Client: The target is a nuclear transport factor 2 family protein from leotiomyceta: MSSSDGLVPVIIYLVGQSRVNDVVLADENTESFEHLAASFYSTLRPKIPEFFLEQGERTITQMWVEWDRGSADLLPQETEIVEGNFRAVLRILALRRGVDMIRVWLNEIE

The starting nanobody, numbered sequentially, is: QVQLQESGGGLVQPGGSLRLSCAASGFTLSDYNLYWVRQAPEKGLEWVSTIYKKTGRIYYKDSVKGRFTVSRDNAKNTLYLQMNSLKPEDAAQYYCAAQKKTSSLELDYRGQGTQVTVSS

Predicted starting complex, target first:
Amino acid sequence: MSSSDGLVPVIIYLVGQSRVNDVVLADENTESFEHLAASFYSTLRPKIPEFFLEQGERTITQMWVEWDRGSADLLPQETEIVEGNFRAVLRILALRRGVDMIRVWLNEIE
Amino acid sequence: QVQLQESGGGLVQPGGSLRLSCAASGFTLSDYNLYWVRQAPEKGLEWVSTIYKKTGRIYYKDSVKGRFTVSRDNAKNTLYLQMNSLKPEDAAQYYCAAQKKTSSLELDYRGQGTQVTVSS
Repeated sequence: MSSSDGLVPVIIYLVGQSRVNDVVLADENTESFEHLAASFYSTLRPKIPEFFLEQGERTITQMWVEWDRGSADLLPQETEIVEGNFRAVLRILALRRGVDMIRVWLNEIE
Repeated sequence: QVQLQESGGGLVQPGGSLRLSCAASGFTLSDYNLYWVRQAPEKGLEWVSTIYKKTGRIYYKDSVKGRFTVSRDNAKNTLYLQMNSLKPEDAAQYYCAAQKKTSSLELDYRGQGTQVTVSS
């Protein structure tokens, strides 16, 4: 069991702009949902137009896996990633070799 | 039919004033976060100001603070931008935009724009 195999390539994208996406190496050993979300934000940040950051930096608060269902009949269409399941979700993504995508959302500003 | 329509642009001398209007049809402006943005030939799209729907708070780009004032008339479903002490660097096509949720990067509606030219 190599610890170096704990990195999962996955496509992530920010809802609303098709060009704000990237491929990340998600760490199966990340400490929390918040750490995972912060790493995704850091990767996407250079592609976020400054127009959307007028009140400073943002945070990712919601993440959903979009399962490529052609690979497994038993998977739902999508699954929300939360503190209680993120490690299991990352393990499934790794077993499926990154064919699935993660859709992310930012905190609301009001 | 949903649309935003800007008006009030024109030619003005440095130090002059203009008031831009952005009339909405087909939706209620107060249900949206509202933006003024501008685009000059040598620059990309530049944020000018925002009014947030829930709090009513208004934020301005630092370079326009004190010179520009945003207001909204809900009865007329119209957003305004009062521009005073205009400078050559303010010359641009001005657009208003509306966004329901800030959790994504989608601007739901944007107008066709109105041109502001500042010249002596």

Consultant: All structures and outcomes here are computed predictions, not measurements.

Client: The first variant puts tyrosine in place of both Lys101 and Glu106 in CDR3, which graze target Glu108 and Gly16 respectively. Is binding enhanced?

Consultant: No, predicted binding is essentially unaltered, so the starting design remains the parent. Tyr101 rests against target Glu108, and Tyr106 against Gly16 and Gln17, but binder Ser103 loses a backbone hydrogen bond to target Leu106, perhaps offsetting that packing.

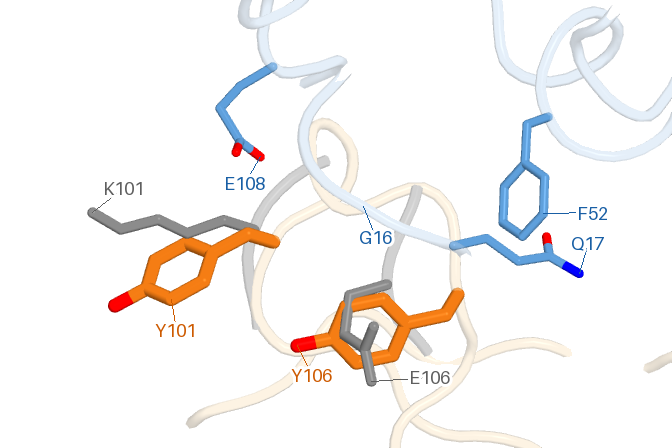
Tyrosines in place of Lys101 and Glu106 near target Gly16, Gln17 and Glu108, with old side chains gray, new ones orange and target residues blue. Each close-up shows one of several predicted models, with close polar atoms joined by dashes; only those that persist from model to model count as bonds in the text.

Client: Next come arginine in place of Tyr52 in CDR2 and tryptophan in place of Thr102 in CDR3. Tyr52 hydrogen-bonds to target Glu54 and Gln55, Thr102 to Arg58, Glu108 and Ile109. Would dropping this variant mean missing a better binder?

Consultant: No, drop it; predicted binding declines sharply. No reliable complex emerges, possibly because tryptophan cannot fit threonine's polar niche.

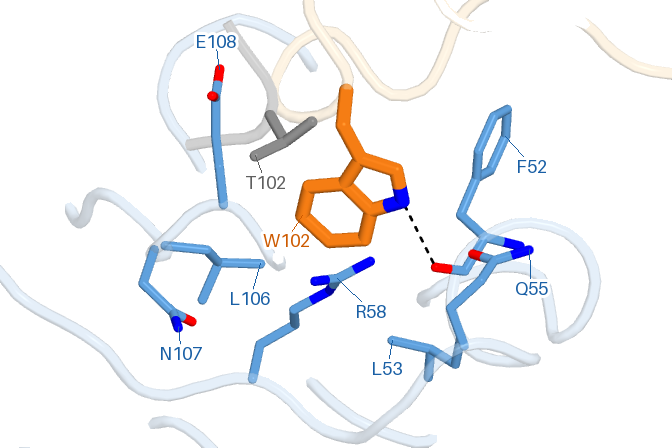
Tryptophan in place of Thr102, near target Arg58 and Glu108.

Client: Gain, loss or no change from valine in place of Tyr52, which also touches target Ile109 and Glu110, plus tyrosine in place of Lys101, beside target Glu108?

Consultant: A predicted gain, making this the parent. Val52 keeps the Ile109 and Glu110 contacts, binder Thr50 now hydrogen-bonds to target Gln55, and Tyr101 only grazes Glu108. The smaller valine may let its neighbors settle closer, though neither substitution is tested alone.

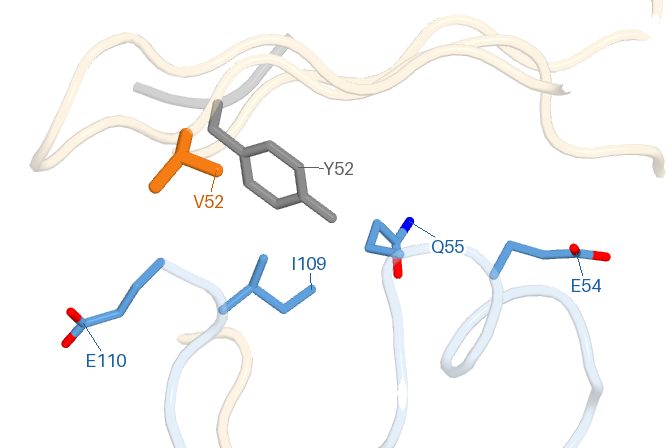
Valine in place of Tyr52, near target Gln55, Ile109 and Glu110.

Client: Binder Ser104 touches target Val15 and Trp105, while binder Leu105 nestles among target Leu14, Val20, Ile48 and Phe52. Tell me whether alanine in place of Ser104 and glutamate in place of Leu105 affect binding.

Consultant: They seem to: modelled binding weakens greatly, with no dependable placement. Burying a charge in that hydrophobic pocket is the likely cost.

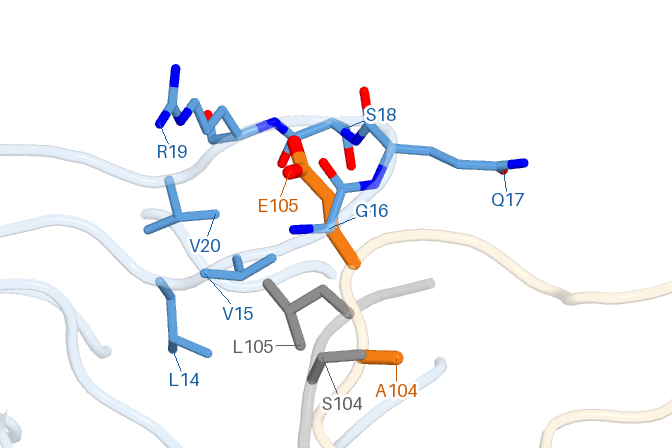
Alanine in place of Ser104 and glutamate in place of Leu105, overlaid on the parent's pose near target Leu14, Val15 and Val20.

Client: Is binding enhanced by lysine in place of Arg57, which brushes target Glu110 from CDR2, and tyrosine in place of Glu106, which contacts target Gly16?

Consultant: Yes, enhanced in the prediction, and both carry forward. Lys57 stays peripheral, Tyr106 covers target Gly16 and Gln17, and binder Thr55 regains contact with Glu110. A flat ring plausibly suits the exposed backbone of that glycine-containing loop.

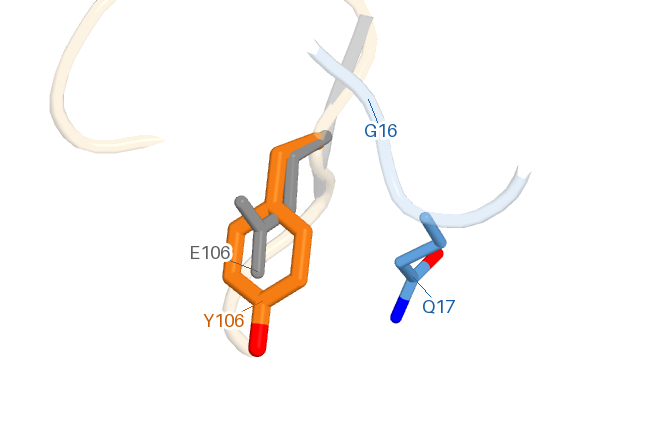
Tyrosine in place of Glu106, near target Gly16 and Gln17.

Client: Consider tyrosine in place of both Lys57, beside target Glu110, and Leu107, which lies against the target's helical Phe51 and Phe52. Would skipping this cost me a better binder?

Consultant: No, expected binding falls steeply. Tyr57 makes no lasting contact. Tyr107 still reaches both phenylalanines, but binder Tyr35 loses Phe51, suggesting that the larger ring crowds this patch.

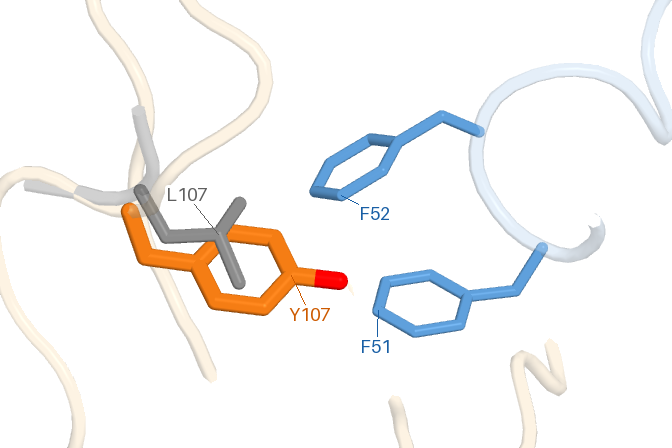
Tyrosine in place of Leu107, near target Phe51 and Phe52.

Client: Binder Val52 contacts target Ile109 and Glu110, and Tyr106 covers target Gly16 and Gln17. Gain, loss or no change from tyrosine in place of Val52 and glutamate in place of Tyr106?

Consultant: A large predicted loss. Tyr52 keeps valine's partners, but Glu106 touches only Gln17, and binder Tyr59 loses its hold on target Gln55 and Glu110. Both reversions may contribute.

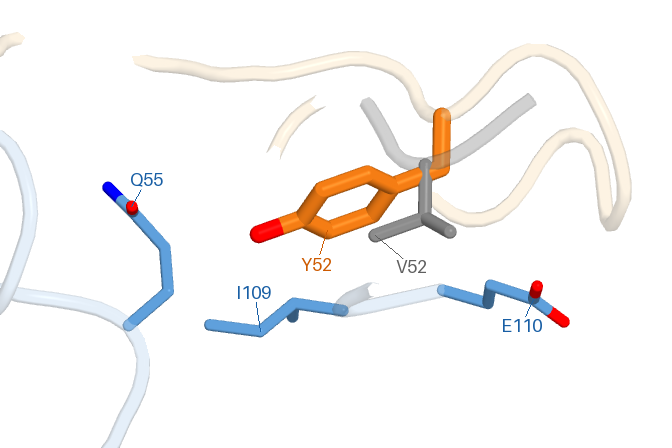
Tyrosine in place of Val52, near target Gln55, Ile109 and Glu110.

Client: Tell me whether binding changes with glutamate in place of Tyr106, on that same target loop, and phenylalanine in place of Leu107, on target Phe51 and Phe52.

Consultant: It seems to: computed binding weakens. Glu106 hardly reaches the target. Phe107 keeps both partners, but binder Tyr35 again loses Phe51, so rings at 107 may be too bulky.

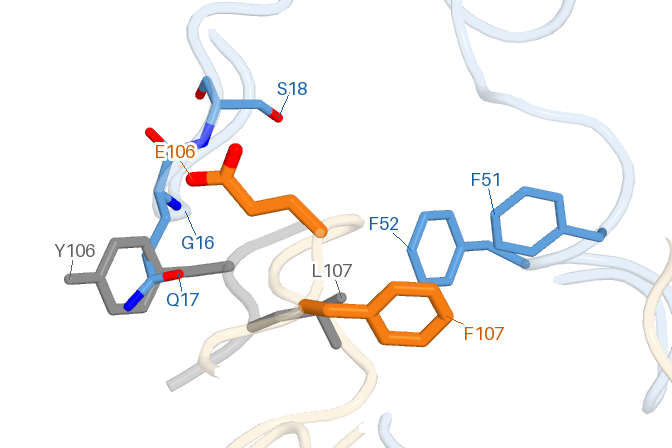
Glutamate in place of Tyr106 and phenylalanine in place of Leu107, near target Gln17, Phe51 and Phe52.

Client: In CDR2, Tyr59 leans on target Gln55 and hydrogen-bonds to Glu110's backbone. Is binding enhanced by arginine in its place, with aspartate in place of Ser104, which touches target Val15 and Trp105?

Consultant: No, predicted binding is diminished. Arg59 keeps the hydrogen bond but trades Gln55 for Ile109. Asp104 loses both of serine's contacts, perhaps because charge suits those nonpolar neighbors poorly.

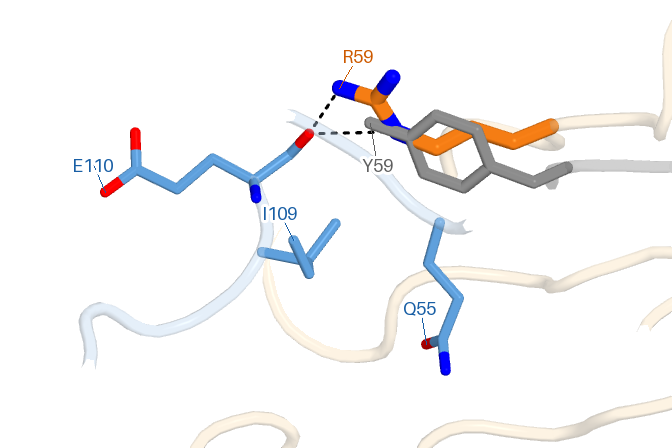
Arginine in place of Tyr59, near target Gln55, Ile109 and Glu110.

Client: Now take lysine in place of Val52, on target Ile109 and Glu110, and serine in place of Leu107, on the target's phenylalanine pair. Would I miss a better binder by dropping it?

Consultant: No, modelled binding declines severely, and the arrangement becomes uncertain. Serine is probably too small and polar to cover the rings, and lysine may fit valine's space badly.

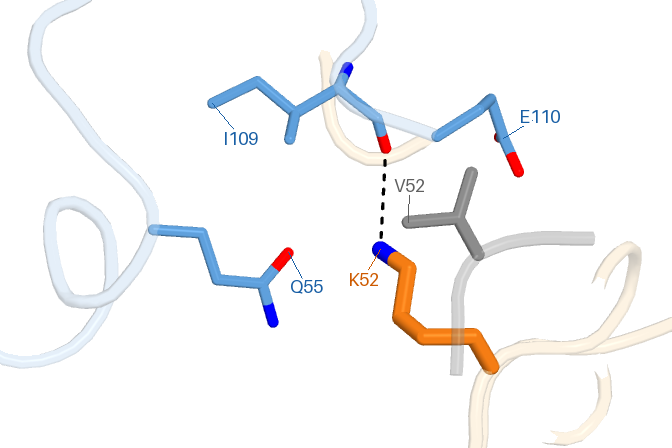
Lysine in place of Val52, near target Ile109 and Glu110.

Client: Binder Ser103 touches target Trp105 and hydrogen-bonds to target Leu106 and Glu108. Gain, loss or no change from threonine in its place, with isoleucine in place of Leu107 on the phenylalanines?

Consultant: A predicted gain, and this becomes the parent. Thr103 gives up the Glu108 hydrogen bond but keeps the backbone pairing with Leu106 and packs against all three residues. Ile107 retains both phenylalanines, and its backbone bonds to target Gln17. Both side chains branch near the backbone, which may steady CDR3.

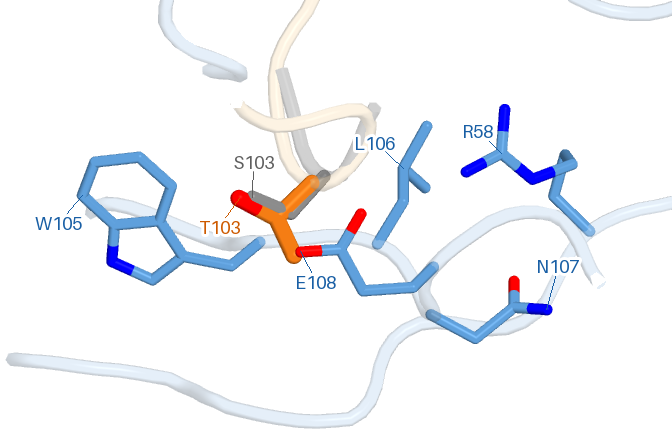
Threonine in place of Ser103, near target Trp105, Leu106 and Glu108.

Client: Tell me whether binding responds to histidine in place of Thr103, with those three partners, and lysine in place of Tyr106, on target Gly16 and Gln17.

Consultant: It seems to: expected binding weakens markedly. His103 hydrogen-bonds to target Leu106 and Glu108 but packs only against Trp105, and Lys106 finds no stable partner. Binder Leu105 loses target Val20 and its backbone bond to Val15, suggesting a displaced loop.

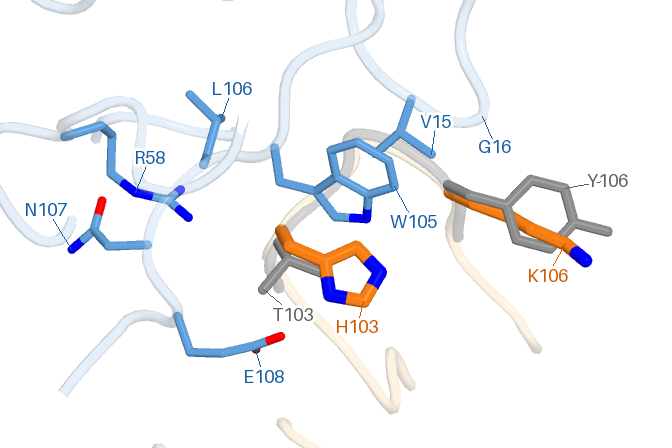
Histidine in place of Thr103 and lysine in place of Tyr106, near target Gly16, Trp105 and Glu108.

Client: Is binding enhanced by asparagine in place of Thr50, which hydrogen-bonds to target Gln55, and valine in place of Thr103, against target Trp105, Leu106 and Glu108?

Consultant: No, diminished in the prediction. Both new residues keep the old contacts, so these leave the decline unexplained.

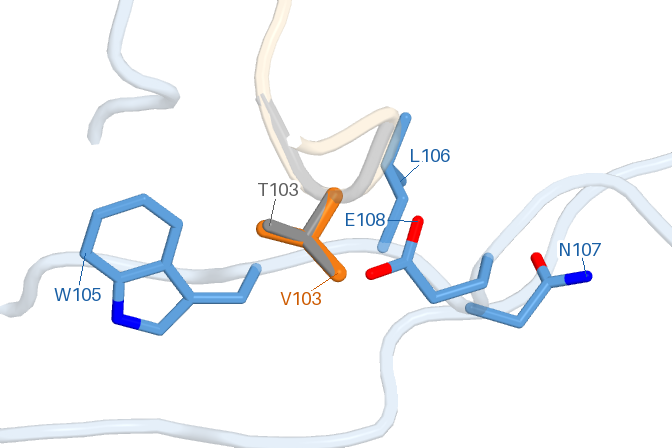
Valine in place of Thr103, near target Trp105, Leu106 and Glu108.

Client: What about glutamate in place of Leu105, in the target's hydrophobic pocket, and leucine in place of Ile107, on target Gln17, Phe51 and Phe52? Would omitting it forfeit a better binder?

Consultant: No, computed binding drops heavily, with no trustworthy pose. Earlier parents tolerate Leu107, so the buried charge is the likelier cause.

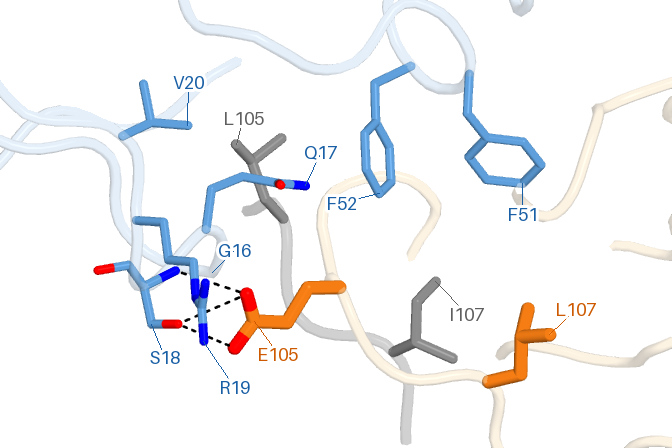
Glutamate in place of Leu105 and leucine in place of Ile107, near target Val20, Phe51 and Phe52.

Client: Gain, loss or no change from isoleucine in place of Ser104, on target Val15 and Trp105, and glutamine in place of Ile107, on the phenylalanines?

Consultant: A large predicted loss, without a settled complex. Isoleucine may crowd serine's spot, while polar glutamine probably covers the rings poorly.

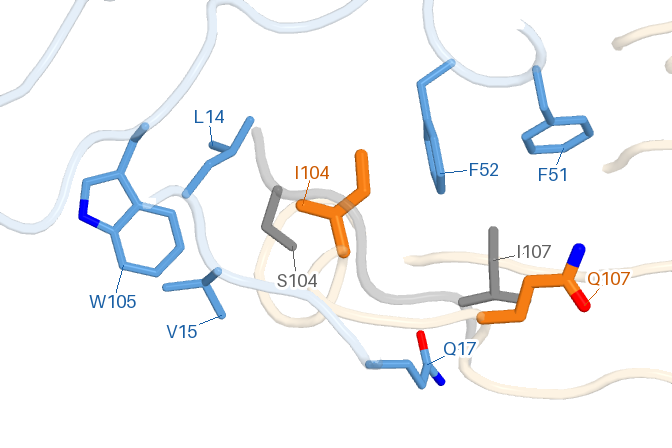
Isoleucine in place of Ser104 and glutamine in place of Ile107, overlaid on the parent's pose near target Val15, Phe51, Phe52 and Trp105.

Client: Tell me whether binding shifts with asparagine in place of Tyr59, on target Gln55 and Glu110, and glutamine in place of Tyr106, on target Gly16 and Gln17.

Consultant: It seems to: modelled binding weakens. Asn59 scarcely reaches its partners, Gln106 keeps only Gln17, and binder Thr102 loses its hydrogen bonds to target Glu108. The amides apparently lack the rings' reach and surface.

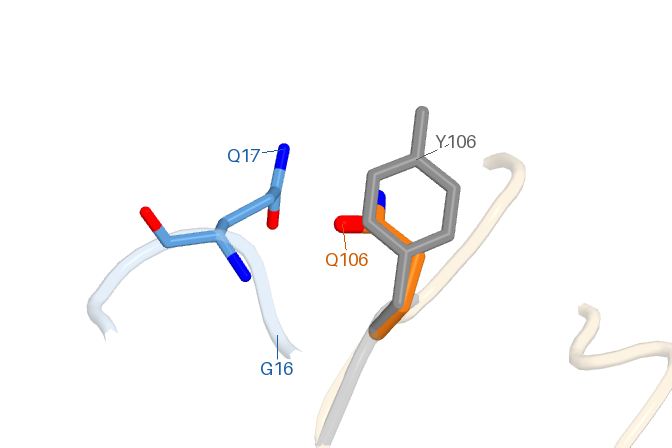
Glutamine in place of Tyr106, near target Gly16 and Gln17.

Client: Binder Thr50 hydrogen-bonds to target Gln55, and Thr102 to target Arg58, Glu108 and Ile109. Is binding enhanced by isoleucine in place of Thr50 and valine in place of Thr102?

Consultant: No, predicted binding is greatly diminished, and no convincing pose forms. Both substitutions remove a hydroxyl, so lost hydrogen bonds are a plausible cause.

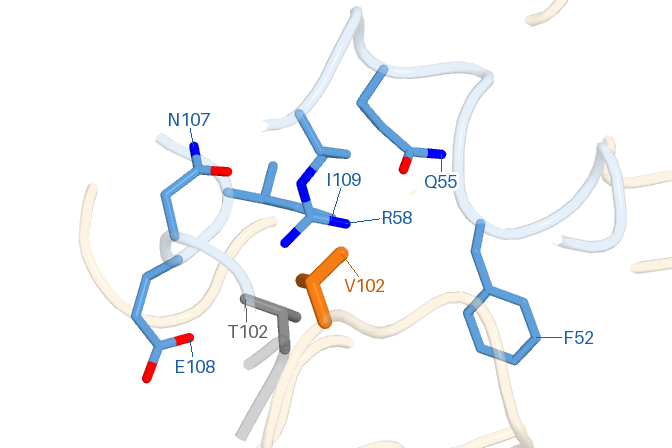
Valine in place of Thr102, overlaid on the parent's pose near target Arg58, Glu108 and Ile109.

Client: Take tryptophan in place of both Thr103, against target Trp105, Leu106 and Glu108, and Leu105, in the target's pocket. Would dropping it mean missing a better binder?

Consultant: No, expected binding declines sharply. The nanobody cannot be placed reliably, probably because such large rings overfill one or both sites.

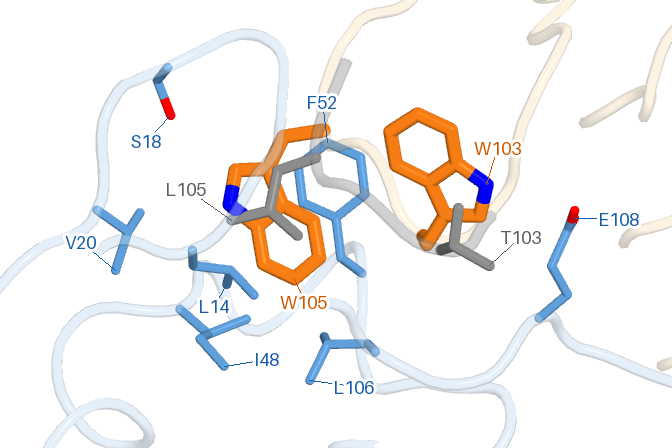
Tryptophans in place of Thr103 and Leu105, near target Leu14, Val20, Phe52 and Leu106.

Client: Which design comes out best?

Consultant: The one carrying Val52, Lys57, Tyr101, Thr103, Tyr106 and Ile107, predicted to bind far better than the start: QVQLQESGGGLVQPGGSLRLSCAASGFTLSDYNLYWVRQAPEKGLEWVSTIVKKTGKIYYKDSVKGRFTVSRDNAKNTLYLQMNSLKPEDAAQYYCAAQKYTTSLYIDYRGQGTQVTVSS

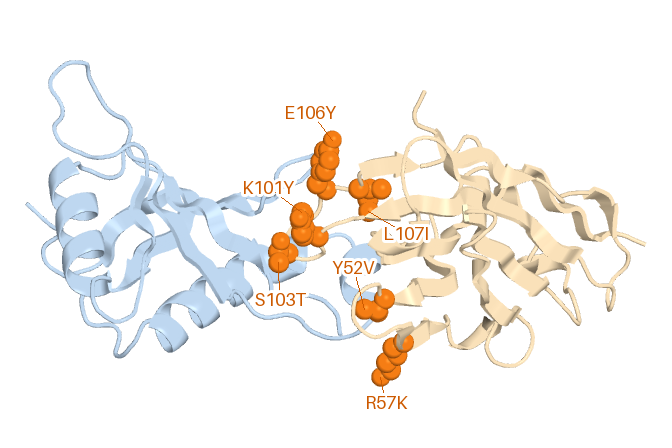
The final complex, with the target pale blue, the binder pale orange and side chains that differ from the start as orange spheres.

Client: What does this target want from a binder?

Consultant: The predictions favor a CDR3 with medium-sized aliphatic anchors: Leu105 among target Leu14, Val20, Ile48 and Phe52, and Ile107 on target Phe51 and Phe52. Around them, they favor a hydrogen-bonding Thr102, a compact Thr103 paired with the target's backbone, a small Ser104, and Tyr106 over target Gly16 and Gln17. In CDR2, they prefer a compact Val52, with Thr50 and Tyr59 engaging target Gln55.

Because the substitutions come in pairs, these individual preferences are inferences. Still, the predictions argue against charge at binder positions 104 and 105, bulky rings at 102, 103 and 105, aromatic or polar side chains at 107, and stripping the hydroxyls from 50 and 102.